# Mutating a nanobody against an Alphaproteobacteria toxin

Target, a toxin from Alphaproteobacteria: MGQFRLTLQAEGDLDRIGAYTLEKWGMDQAIRYLTELDQTFAALAQTTALGKDRTDLRPGLISCSCNRHMIFFRRSGQGDVEILRILHERMDFDRHL

Starting nanobody, numbered sequentially along the chain: EVQLVESGGGLVQPGGSLTLSCAASGFTFDDVFMAWYRQAPGKKRELVAGIISDYIAIYMDSVKGRFTISRDNAKNSVYLQMNSLRAEDTAVYYCAATEWDLRRGRRLYYYWGQGTLVTVSS

In silico complex, binder last:
Amino acid sequence: MGQFRLTLQAEGDLDRIGAYTLEKWGMDQAIRYLTELDQTFAALAQTTALGKDRTDLRPGLISCSCNRHMIFFRRSGQGDVEILRILHERMDFDRHL
Amino acid sequence: EVQLVESGGGLVQPGGSLTLSCAASGFTFDDVFMAWYRQAPGKKRELVAGIISDYIAIYMDSVKGRFTISRDNAKNSVYLQMNSLRAEDTAVYYCAATEWDLRRGRRLYYYWGQGTLVTVSS
């Protein structure tokens, strides 16, 4: 199976999630939350069984939930995963993609 | 045996830069959260920056944009690049490592180095 990478936008999303969870819930919860996201990215790269088709939003777009966030990504023809955005579940996804 | 050894502390003028290093041994480096904490006299120890992987980092607000944490898994090392230093950054800086048992939702263990003193003064 392939590997994964994050776009600059997705890295920024992670930074904001980390800062928010650290401020709101403290260090232990921030570590746990970010670790679960990282493990989900790795899982997406290891199988095509995960993810929901989101062509309704953008061509080739796929999503997968992790806790309170939705991960938006696409797969290459070689199985690699590009993480595009990590948006809170209550956001208007079309506006933020 | 787990060891964390900090180096790079010293006396620096306001606006200056310093690089802290932490060499780790005795555990599987890829599986741990690595962090820098600091403790100023009369204050509680506080998280400065933490790194889960080579691309996921968290920072306290007062250092964001000035400090950069990085890790080199091949050398089992963590670094803290400190730029634009201020008097309030004066503290003993500690390297720390934590493993998580994600199946049980808890830390397995927690390790600290001995600390390295950073003094920012004219």
């Amino acid at each position: 199976m392939g590997q994964f990478r994050l776009t600059l936008q997705a890295e920024g999303d992670l930074d904001r999630i980390g800062a928010y969870t650290l401020e709101k819930w403290g260090m232990d919860q921030a570590i746990r939350y970010l670790t679960e996201l990282d493990q989900t990215f790795a899982a997406l790269a290891q199988t095509t069984a995960l993810g929901k088709d989101r062509t309704d939003l953008r061509p080739g777009l796929i999503s997968c939930s992790c806790n309170r966030h939705m991960i938006f990504f696409r797969r290459s023809g070689q199985g690699d995963v590009e993480i595009l955005r990590i948006l809170h579940e209550r956001m208007d996804f079309d506006r933020h993609l | 045996e787990v060891q964390l050894v900090e180096s790079g502390g010293g006396l620096v003028q306001p606006g200056g830069s310093l690089t802290l290093s932490c060499a780790a041994s005795g555990f599987t480096f890829d599986d741990v959260f690595m962090a820098w904490y600091r403790q100023a006299p009369g204050k509680k120890r506080e998280l400065v920056a933490g790194i889960i992987s080579d691309y996921i980092a968290i920072y306290m607000d007062s250092v964001k944009g000035r400090f950069t944490i990085s890790r080199d898994n091949a050398k089992n090392s963590v670094y803290l690049q400190m730029n634009s230093l201020r008097a309030e950054d004066t503290a003993v800086y500690y390297c720390a490592a934590t493993e998580w048992d994600l199946r049980r939702g808890r830390r397995l263990y927690y390790y600290w180095g001995q600390g390295t003193l950073v003094t920012v003064s004219s």

All structures and binding effects here are computed predictions, so experiments could show something different.

1. The first mutant changes alanine 57 to valine and isoleucine 58 to glutamine in CDR2, plus leucine 102 to isoleucine and arginine 106 to serine in CDR3. Judged against the starting design, its predicted hold on the toxin is looser. Neither nanobody can be placed reliably on the target, so contacts cannot explain the difference. The starting design remains the current lead.

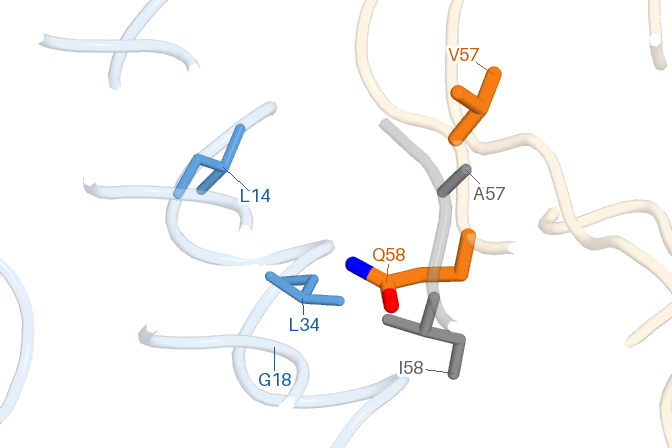
Isoleucine 58 to glutamine and alanine 57 to valine near target Leu14, Gly18 and Leu34, with old side chains gray, new ones orange and target residues blue. These views use one predicted model apiece and draw its polar contacts as dashes; the discussion ignores those that don't recur across predictions.

2. For isoleucine 56 to lysine with glycine 105 to alanine, predicted affinity falls relative to the current lead. The pair puts a charge at a hydrophobic CDR2 position and restricts a flexible point in CDR3. With the binding geometry still uncertain, neither effect can be tied to the result, and both mutations are dropped.

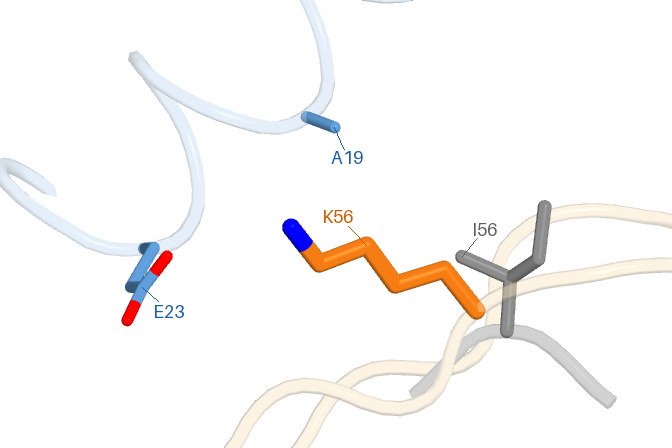
Isoleucine 56 to lysine beside target Ala19 and Glu23, with the old binder overlaid on the new pose.

3. Carrying serine 53 to tryptophan, tyrosine 55 to valine, isoleucine 56 to leucine and glycine 105 to tyrosine, the nanobody is expected to bind more weakly than the current lead. Aromatic bulk leaves one position and appears at others, but there is still no dependable arrangement on the toxin to interpret. The lead stays as it is.

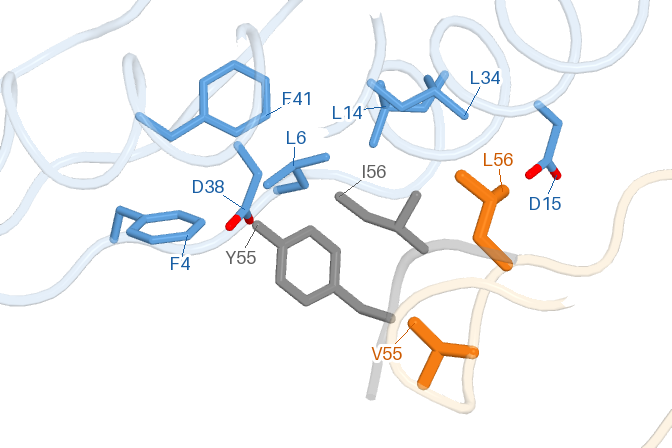
Isoleucine 56 to leucine and tyrosine 55 to valine among target Phe4, Leu6, Leu14, Leu34, Asp38 and Phe41.

4. Combining serine 53 to asparagine, tyrosine 55 to tryptophan, arginine 107 to glutamine and tyrosine 110 to phenylalanine produces weaker predicted binding than the current lead. CDR2 gets a larger ring, while CDR3 gives up a charge and a hydroxyl. The interface remains unresolved, leaving the cause open, and nothing is carried forward.

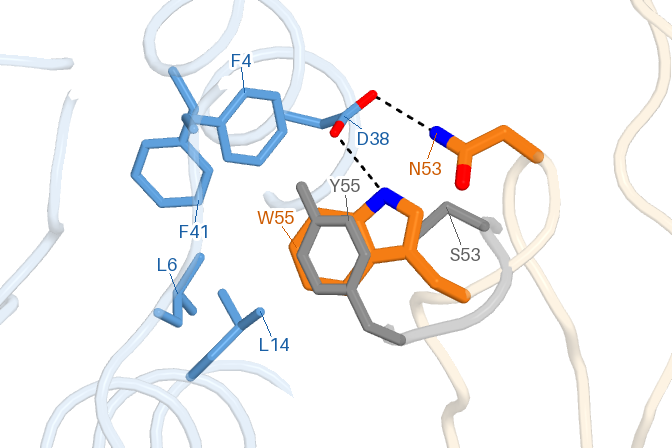
Tyrosine 55 to tryptophan and serine 53 to asparagine, with target Phe4, Leu6, Leu14, Asp38 and Phe41.

5. With isoleucine 52 to leucine and isoleucine 58 to leucine installed, the nanobody is predicted to be a superior binder, and it becomes the current lead. It now has a well-defined position on a largely helical face of the toxin. In CDR2, Leu52 rests against target Thr35 and Asp38, and Leu58 against target Gly18 and Leu34.

Leucine is the same size as isoleucine but branches one carbon farther from the backbone, so the gain plausibly comes from shape. Target Gly18 has no side chain and may leave a hollow in its helix that suits leucine's forked tip. The mutations arrive together, so neither can take the credit alone.

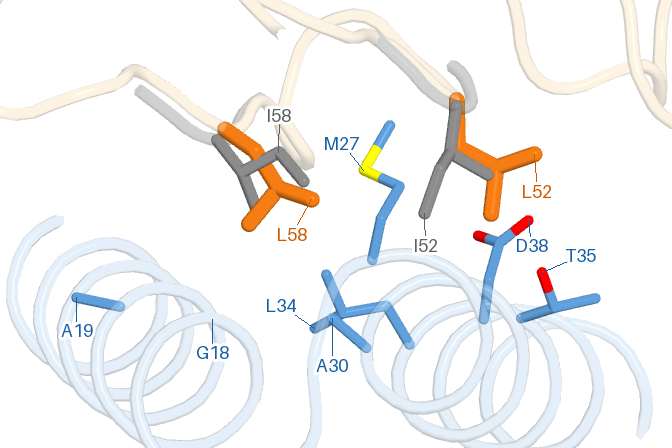
Isoleucine 58 to leucine and isoleucine 52 to leucine, with target Gly18, Met27, Leu34, Thr35 and Asp38.

6. This mutant takes leucine 52 to phenylalanine, tyrosine 55 to arginine, tyrosine 59 to alanine and glycine 105 to alanine. Its modelled grip is far looser than the current lead's, and it is discarded. In the lead, Tyr55 nestles among target Phe4, Leu6, Glu11, Asp38 and Phe41 and hydrogen bonds to Asp38. Binder Tyr59 and Gly105 only graze target Leu22 and Arg32, respectively.

The mutant has no reliable placement. Despite the nearby acids, arginine may be a poor substitute for a ring among hydrophobic neighbours, and phenylalanine may crowd the space Leu52 occupies.

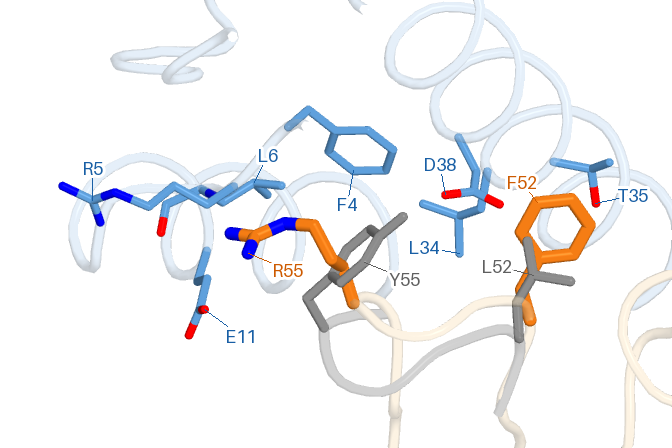
Tyrosine 55 to arginine and leucine 52 to phenylalanine, overlaid on the earlier pose near target Phe4, Leu6, Glu11, Thr35 and Asp38.

7. For tyrosine 55 to histidine with isoleucine 56 to valine, computed affinity falls sharply, so the current lead stands. The lead's Ile56 lies against target Leu14, Leu34 and Asp38, next to the patch that Tyr55 covers. Both replacements are smaller, and histidine is more polar, so they may leave this surface underfilled. That is an inference from the old contacts, since the mutant no longer settles convincingly on the toxin.

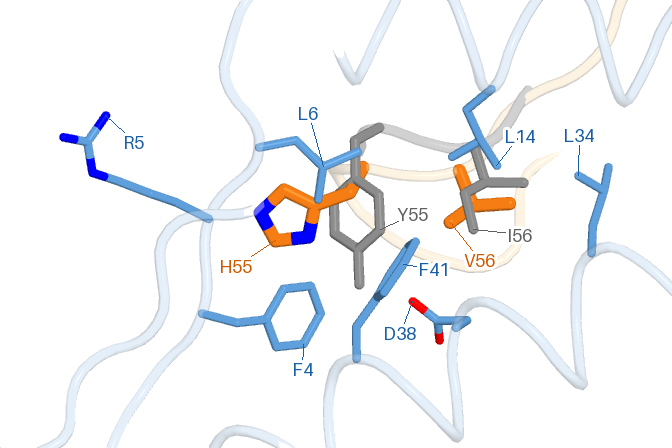
Tyrosine 55 to histidine and isoleucine 56 to valine, with target Phe4, Leu6, Leu14, Leu34, Asp38 and Phe41.

8. Carrying tyrosine 55 to phenylalanine and leucine 58 to valine, the nanobody is predicted to be much weaker than the current lead and is set aside. Phenylalanine keeps the ring but has no hydroxyl to offer target Asp38, while valine has less reach toward target Gly18 and Leu34. Either could matter, and the mutant's geometry is too uncertain to tell. Substitutions that look conservative can be costly in combination.

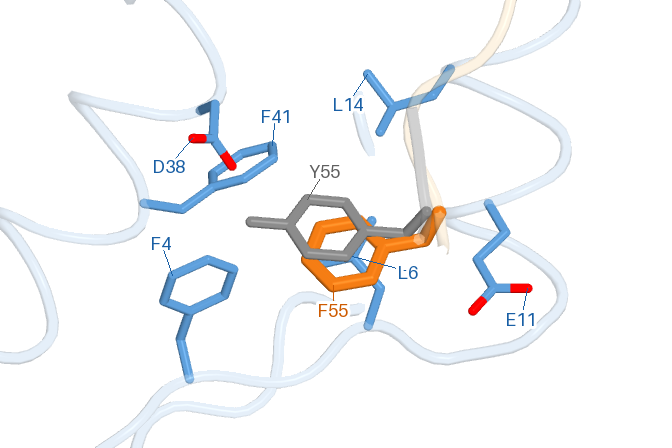
Tyrosine 55 to phenylalanine among target Phe4, Leu6, Glu11, Leu14, Asp38 and Phe41.

9. Changing isoleucine 56 to threonine and arginine 107 to serine produces far weaker modelled binding, leaving the current lead in place. The lead's Arg107 forms a salt bridge with target Asp28, which serine cannot reproduce. Threonine keeps isoleucine's branching but would bring a hydroxyl toward target Leu14 and Leu34, where burying it is probably unfavorable. No trustworthy complex emerges to separate these explanations.

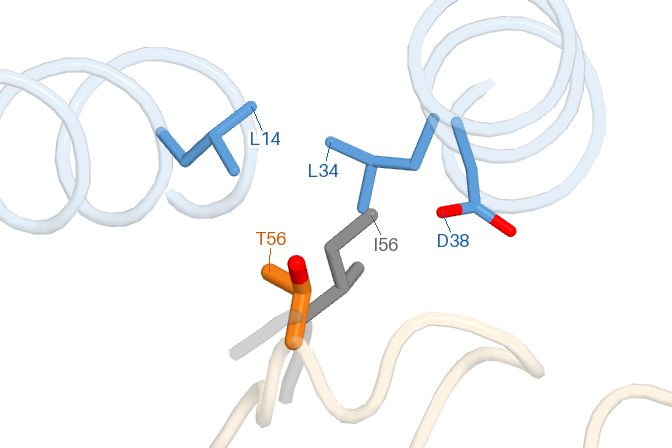
Isoleucine 56 to threonine, superimposed on the earlier pose beside target Leu14, Leu34 and Asp38.

10. With phenylalanine 33 to glycine and arginine 107 to leucine installed, the mutant is expected to be far inferior to the current lead and is not kept. Phe33, in the lead's CDR1, covers target Met27 and Ile31, a hydrophobic pair one helical turn apart. Glycine removes that cover, and leucine cannot pair with the charge on target Asp28. Both losses may help explain why the binding position becomes uncertain.

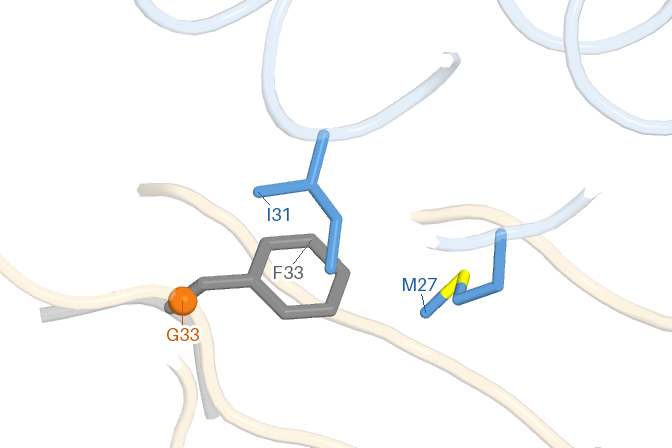
Phenylalanine 33 to glycine beside target Met27 and Ile31.

11. Here phenylalanine 33 to glycine comes with tryptophan 100 to glutamate. Against the current lead, the predicted hold is far looser, and the pair is dropped. The lead's Trp100 leans on target Asp28 and Arg32, so a glutamate there could be attracted by one and repelled by the other, though the mutant's contacts cannot be read. The missing Phe33 ring is shared with the previous mutant, making it a reasonable suspect without isolating it.

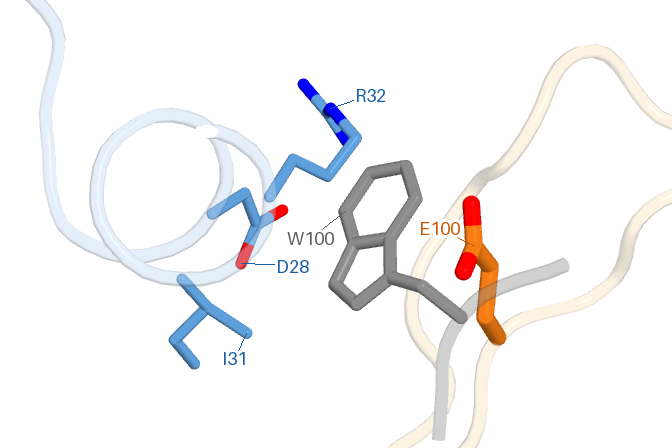
Tryptophan 100 to glutamate near target Asp28, Ile31 and Arg32.

12. For phenylalanine 33 to asparagine with alanine 57 to asparagine, predicted affinity drops steeply, and the current lead is retained. Binder Ala57 only brushes target Asp15, so it has little direct contact to lose. The likelier problem is a small polar amide replacing the ring over target Met27 and Ile31, although there is no clear bound structure to confirm it.

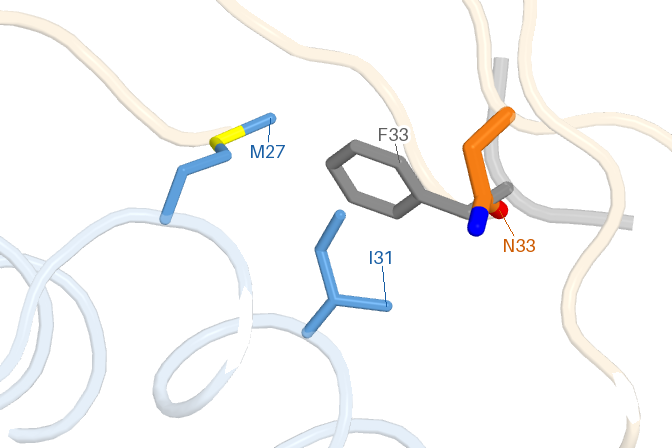
Phenylalanine 33 to asparagine beside target Met27 and Ile31.

13. Carrying leucine 52 to valine, isoleucine 56 to tyrosine, leucine 58 to tyrosine and glycine 105 to tyrosine, the nanobody is computed to bind much more weakly than the current lead. These mutations rework the aliphatic CDR2 surface that meets target Leu14, Gly18, Leu34, Thr35 and Asp38, and the defined binding mode disappears. Tyrosines may be too bulky against these helices, while valine may be too short. None is carried forward.

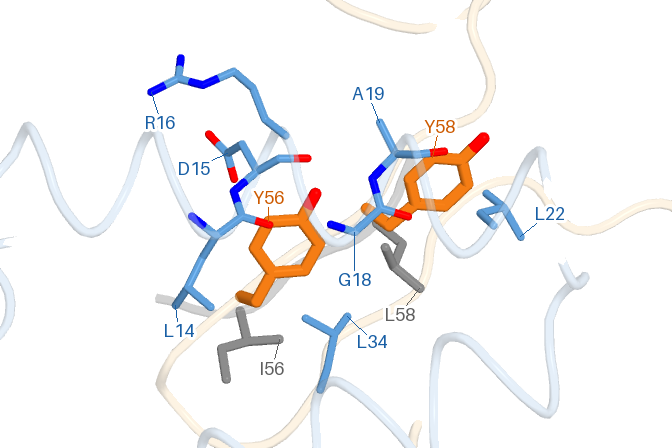
Leucine 58 to tyrosine and isoleucine 56 to tyrosine, overlaid on the earlier pose with target Leu14, Asp15, Gly18, Leu22 and Leu34.

14. Mutating tyrosine 55 to threonine and alanine 57 to valine gives far weaker predicted binding, so the current lead is unchanged. The mutant cannot be positioned with confidence, but threonine seems too short to span the patch from target Phe4 and Leu6 to Asp38 and Phe41. Every replacement of binder Tyr55 so far accompanies a loss, though always alongside other mutations.

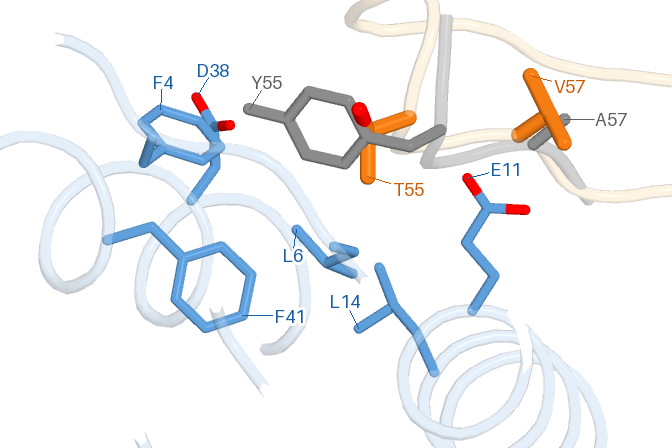
Tyrosine 55 to threonine and alanine 57 to valine, with target Phe4, Leu6, Glu11, Leu14, Asp38 and Phe41.

15. With tryptophan 100 to valine and arginine 106 to glycine installed, the mutant is predicted to be a far superior binder and becomes the current lead. Where Trp100 meets target Asp28 and Arg32, Val100 sits against Arg32 and Thr35. Arg106 has no consistent partner, whereas Gly106 makes a backbone hydrogen bond to target Arg32. Binder Thr98 also picks up target Ile31, and binder Leu108 reaches target Asp28. Less bulk and a more flexible backbone may together let CDR3 settle along the helix.

The gain comes despite losing the salt bridge between binder Arg107 and target Asp28. Binder Tyr55 also gives up its packing and hydrogen bond with target Asp38 while gaining contact with target Arg5. Neither polar interaction therefore looks indispensable, which cautions against blaming mutants 8 to 10 on those bonds alone.

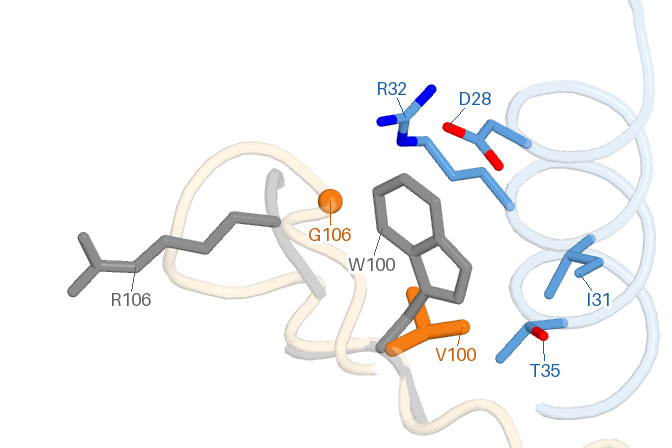
Tryptophan 100 to valine and arginine 106 to glycine, with target Asp28, Ile31, Arg32 and Thr35.

16. This mutant changes serine 53 to threonine, alanine 57 to threonine, leucine 102 to phenylalanine and arginine 103 to serine. Its modelled hold is firmer than the current lead's, and all four mutations are kept. Leu102 contacts target Glu36, but the broader Phe102 extends across Thr35, Glu36 and Gln39. A flat ring can lie on the carbon portions of such polar side chains, making it a plausible contributor, though it is not tested alone.

Binder positions 53 and 57 still just skim target Asp38 and Asp15, respectively, and position 103 has no lasting contact before or after. Elsewhere, framework Tyr37 gains target Met27, and binder Tyr55 leaves target Arg5 and recovers its packing and hydrogen bond with Asp38.

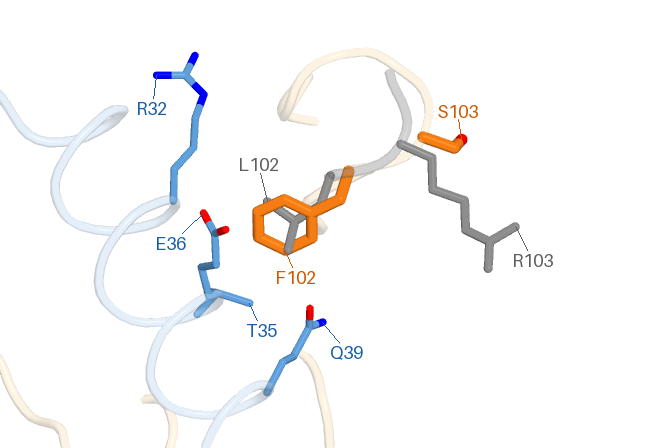
Leucine 102 to phenylalanine and arginine 103 to serine, with target Arg32, Thr35, Glu36 and Gln39.

17. For phenylalanine 33 to threonine, threonine 98 to arginine, phenylalanine 102 to tyrosine and leucine 108 to serine, predicted affinity falls far below the current lead's, and the set is rejected. Thr33 keeps target Ile31 but loses Met27. Tyr102 makes none of Phe102's sustained contacts, and Ser108 only grazes target Arg32, where Leu108 lies against both Asp28 and Arg32. Arg98 stays on target Ile31 and adds a salt bridge to Asp28, but brings its positive charge close to target Arg32.

In CDR2, Leu52 and Tyr55 lose their packing on target Asp38, Tyr55 trades target Phe41 for Leu14, and Leu58 gains target Ile31. The new salt bridge apparently cannot offset the lost packing and likely repulsion.

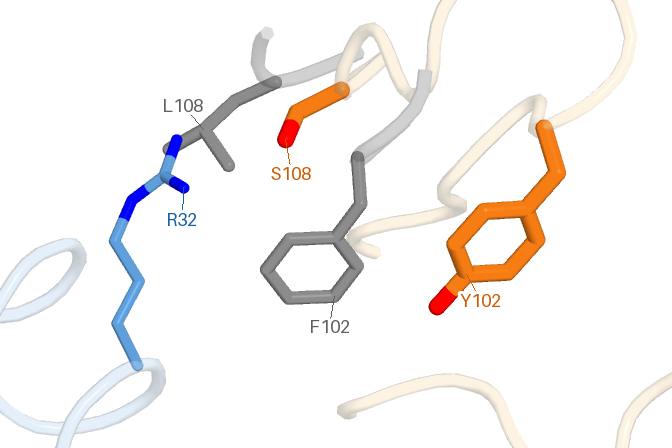
Phenylalanine 102 to tyrosine and leucine 108 to serine near target Arg32, with the old binder overlaid on the new pose.

18. Carrying isoleucine 56 to lysine and tyrosine 59 to leucine, the nanobody is expected to bind far more weakly than the current lead, which is retained. Ile56 fits against target Leu14, Leu34 and Asp38, whereas Lys56 has only a glancing contact with target Asp15. The nanobody shifts, pulling its Leu52 off target Thr35, Tyr55 out of its packing on Asp38, and Leu58 off Met27. Position 59 has no stable target contact in either design, so the likelier cause is a charged side chain avoiding a hydrophobic site.

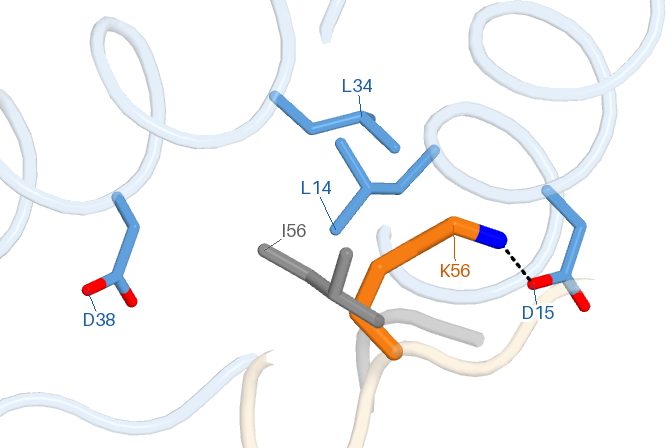
Isoleucine 56 to lysine with target Leu14, Asp15, Leu34 and Asp38.

The best design overall is mutant 16, which includes the mutations from mutants 5 and 15. It has a confidently modelled interface and is predicted to bind far better than the starting nanobody.

Its sequence: EVQLVESGGGLVQPGGSLTLSCAASGFTFDDVFMAWYRQAPGKKRELVAGILTDYITLYMDSVKGRFTISRDNAKNSVYLQMNSLRAEDTAVYYCAATEVDFSRGGRLYYYWGQGTLVTVSS

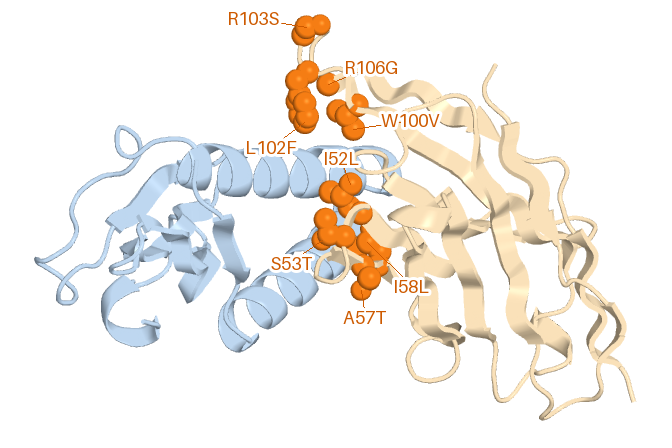
The whole final complex, with the target pale blue, the binder pale orange and side chains that differ from the start as orange spheres.

For this toxin, the predictions favor closely fitted, mostly hydrophobic side chains, although no mutation is tested singly. In CDR2, that means leucine at 52 against target Thr35 and Asp38, tyrosine at 55 by target Phe4, Leu6, Asp38 and Phe41, isoleucine at 56 on target Leu14 and Leu34, and leucine at 58 over target Gly18, Met27 and Leu34. Phenylalanine at CDR1 position 33 covers target Met27 and Ile31, with framework Tyr37 and Leu47 also closing around Met27.

In CDR3, they favor compact threonine at 98 and valine at 100 against target Ile31 and Thr35, phenylalanine at 102 across target Thr35, Glu36 and Gln39, and glycine at 106 with its backbone bond to target Arg32. Binder Leu108 rests on target Asp28 and Arg32, and binder Tyr110 hydrogen bonds to Asp28.

The same predictions argue against small or polar residues at binder position 33, replacing Tyr55, polarity or charge at 56, and resizing the CDR2 leucines. They also discourage giving up packing for a salt bridge, especially at target Asp28, where the oppositely charged Arg32 lies just one helical turn away.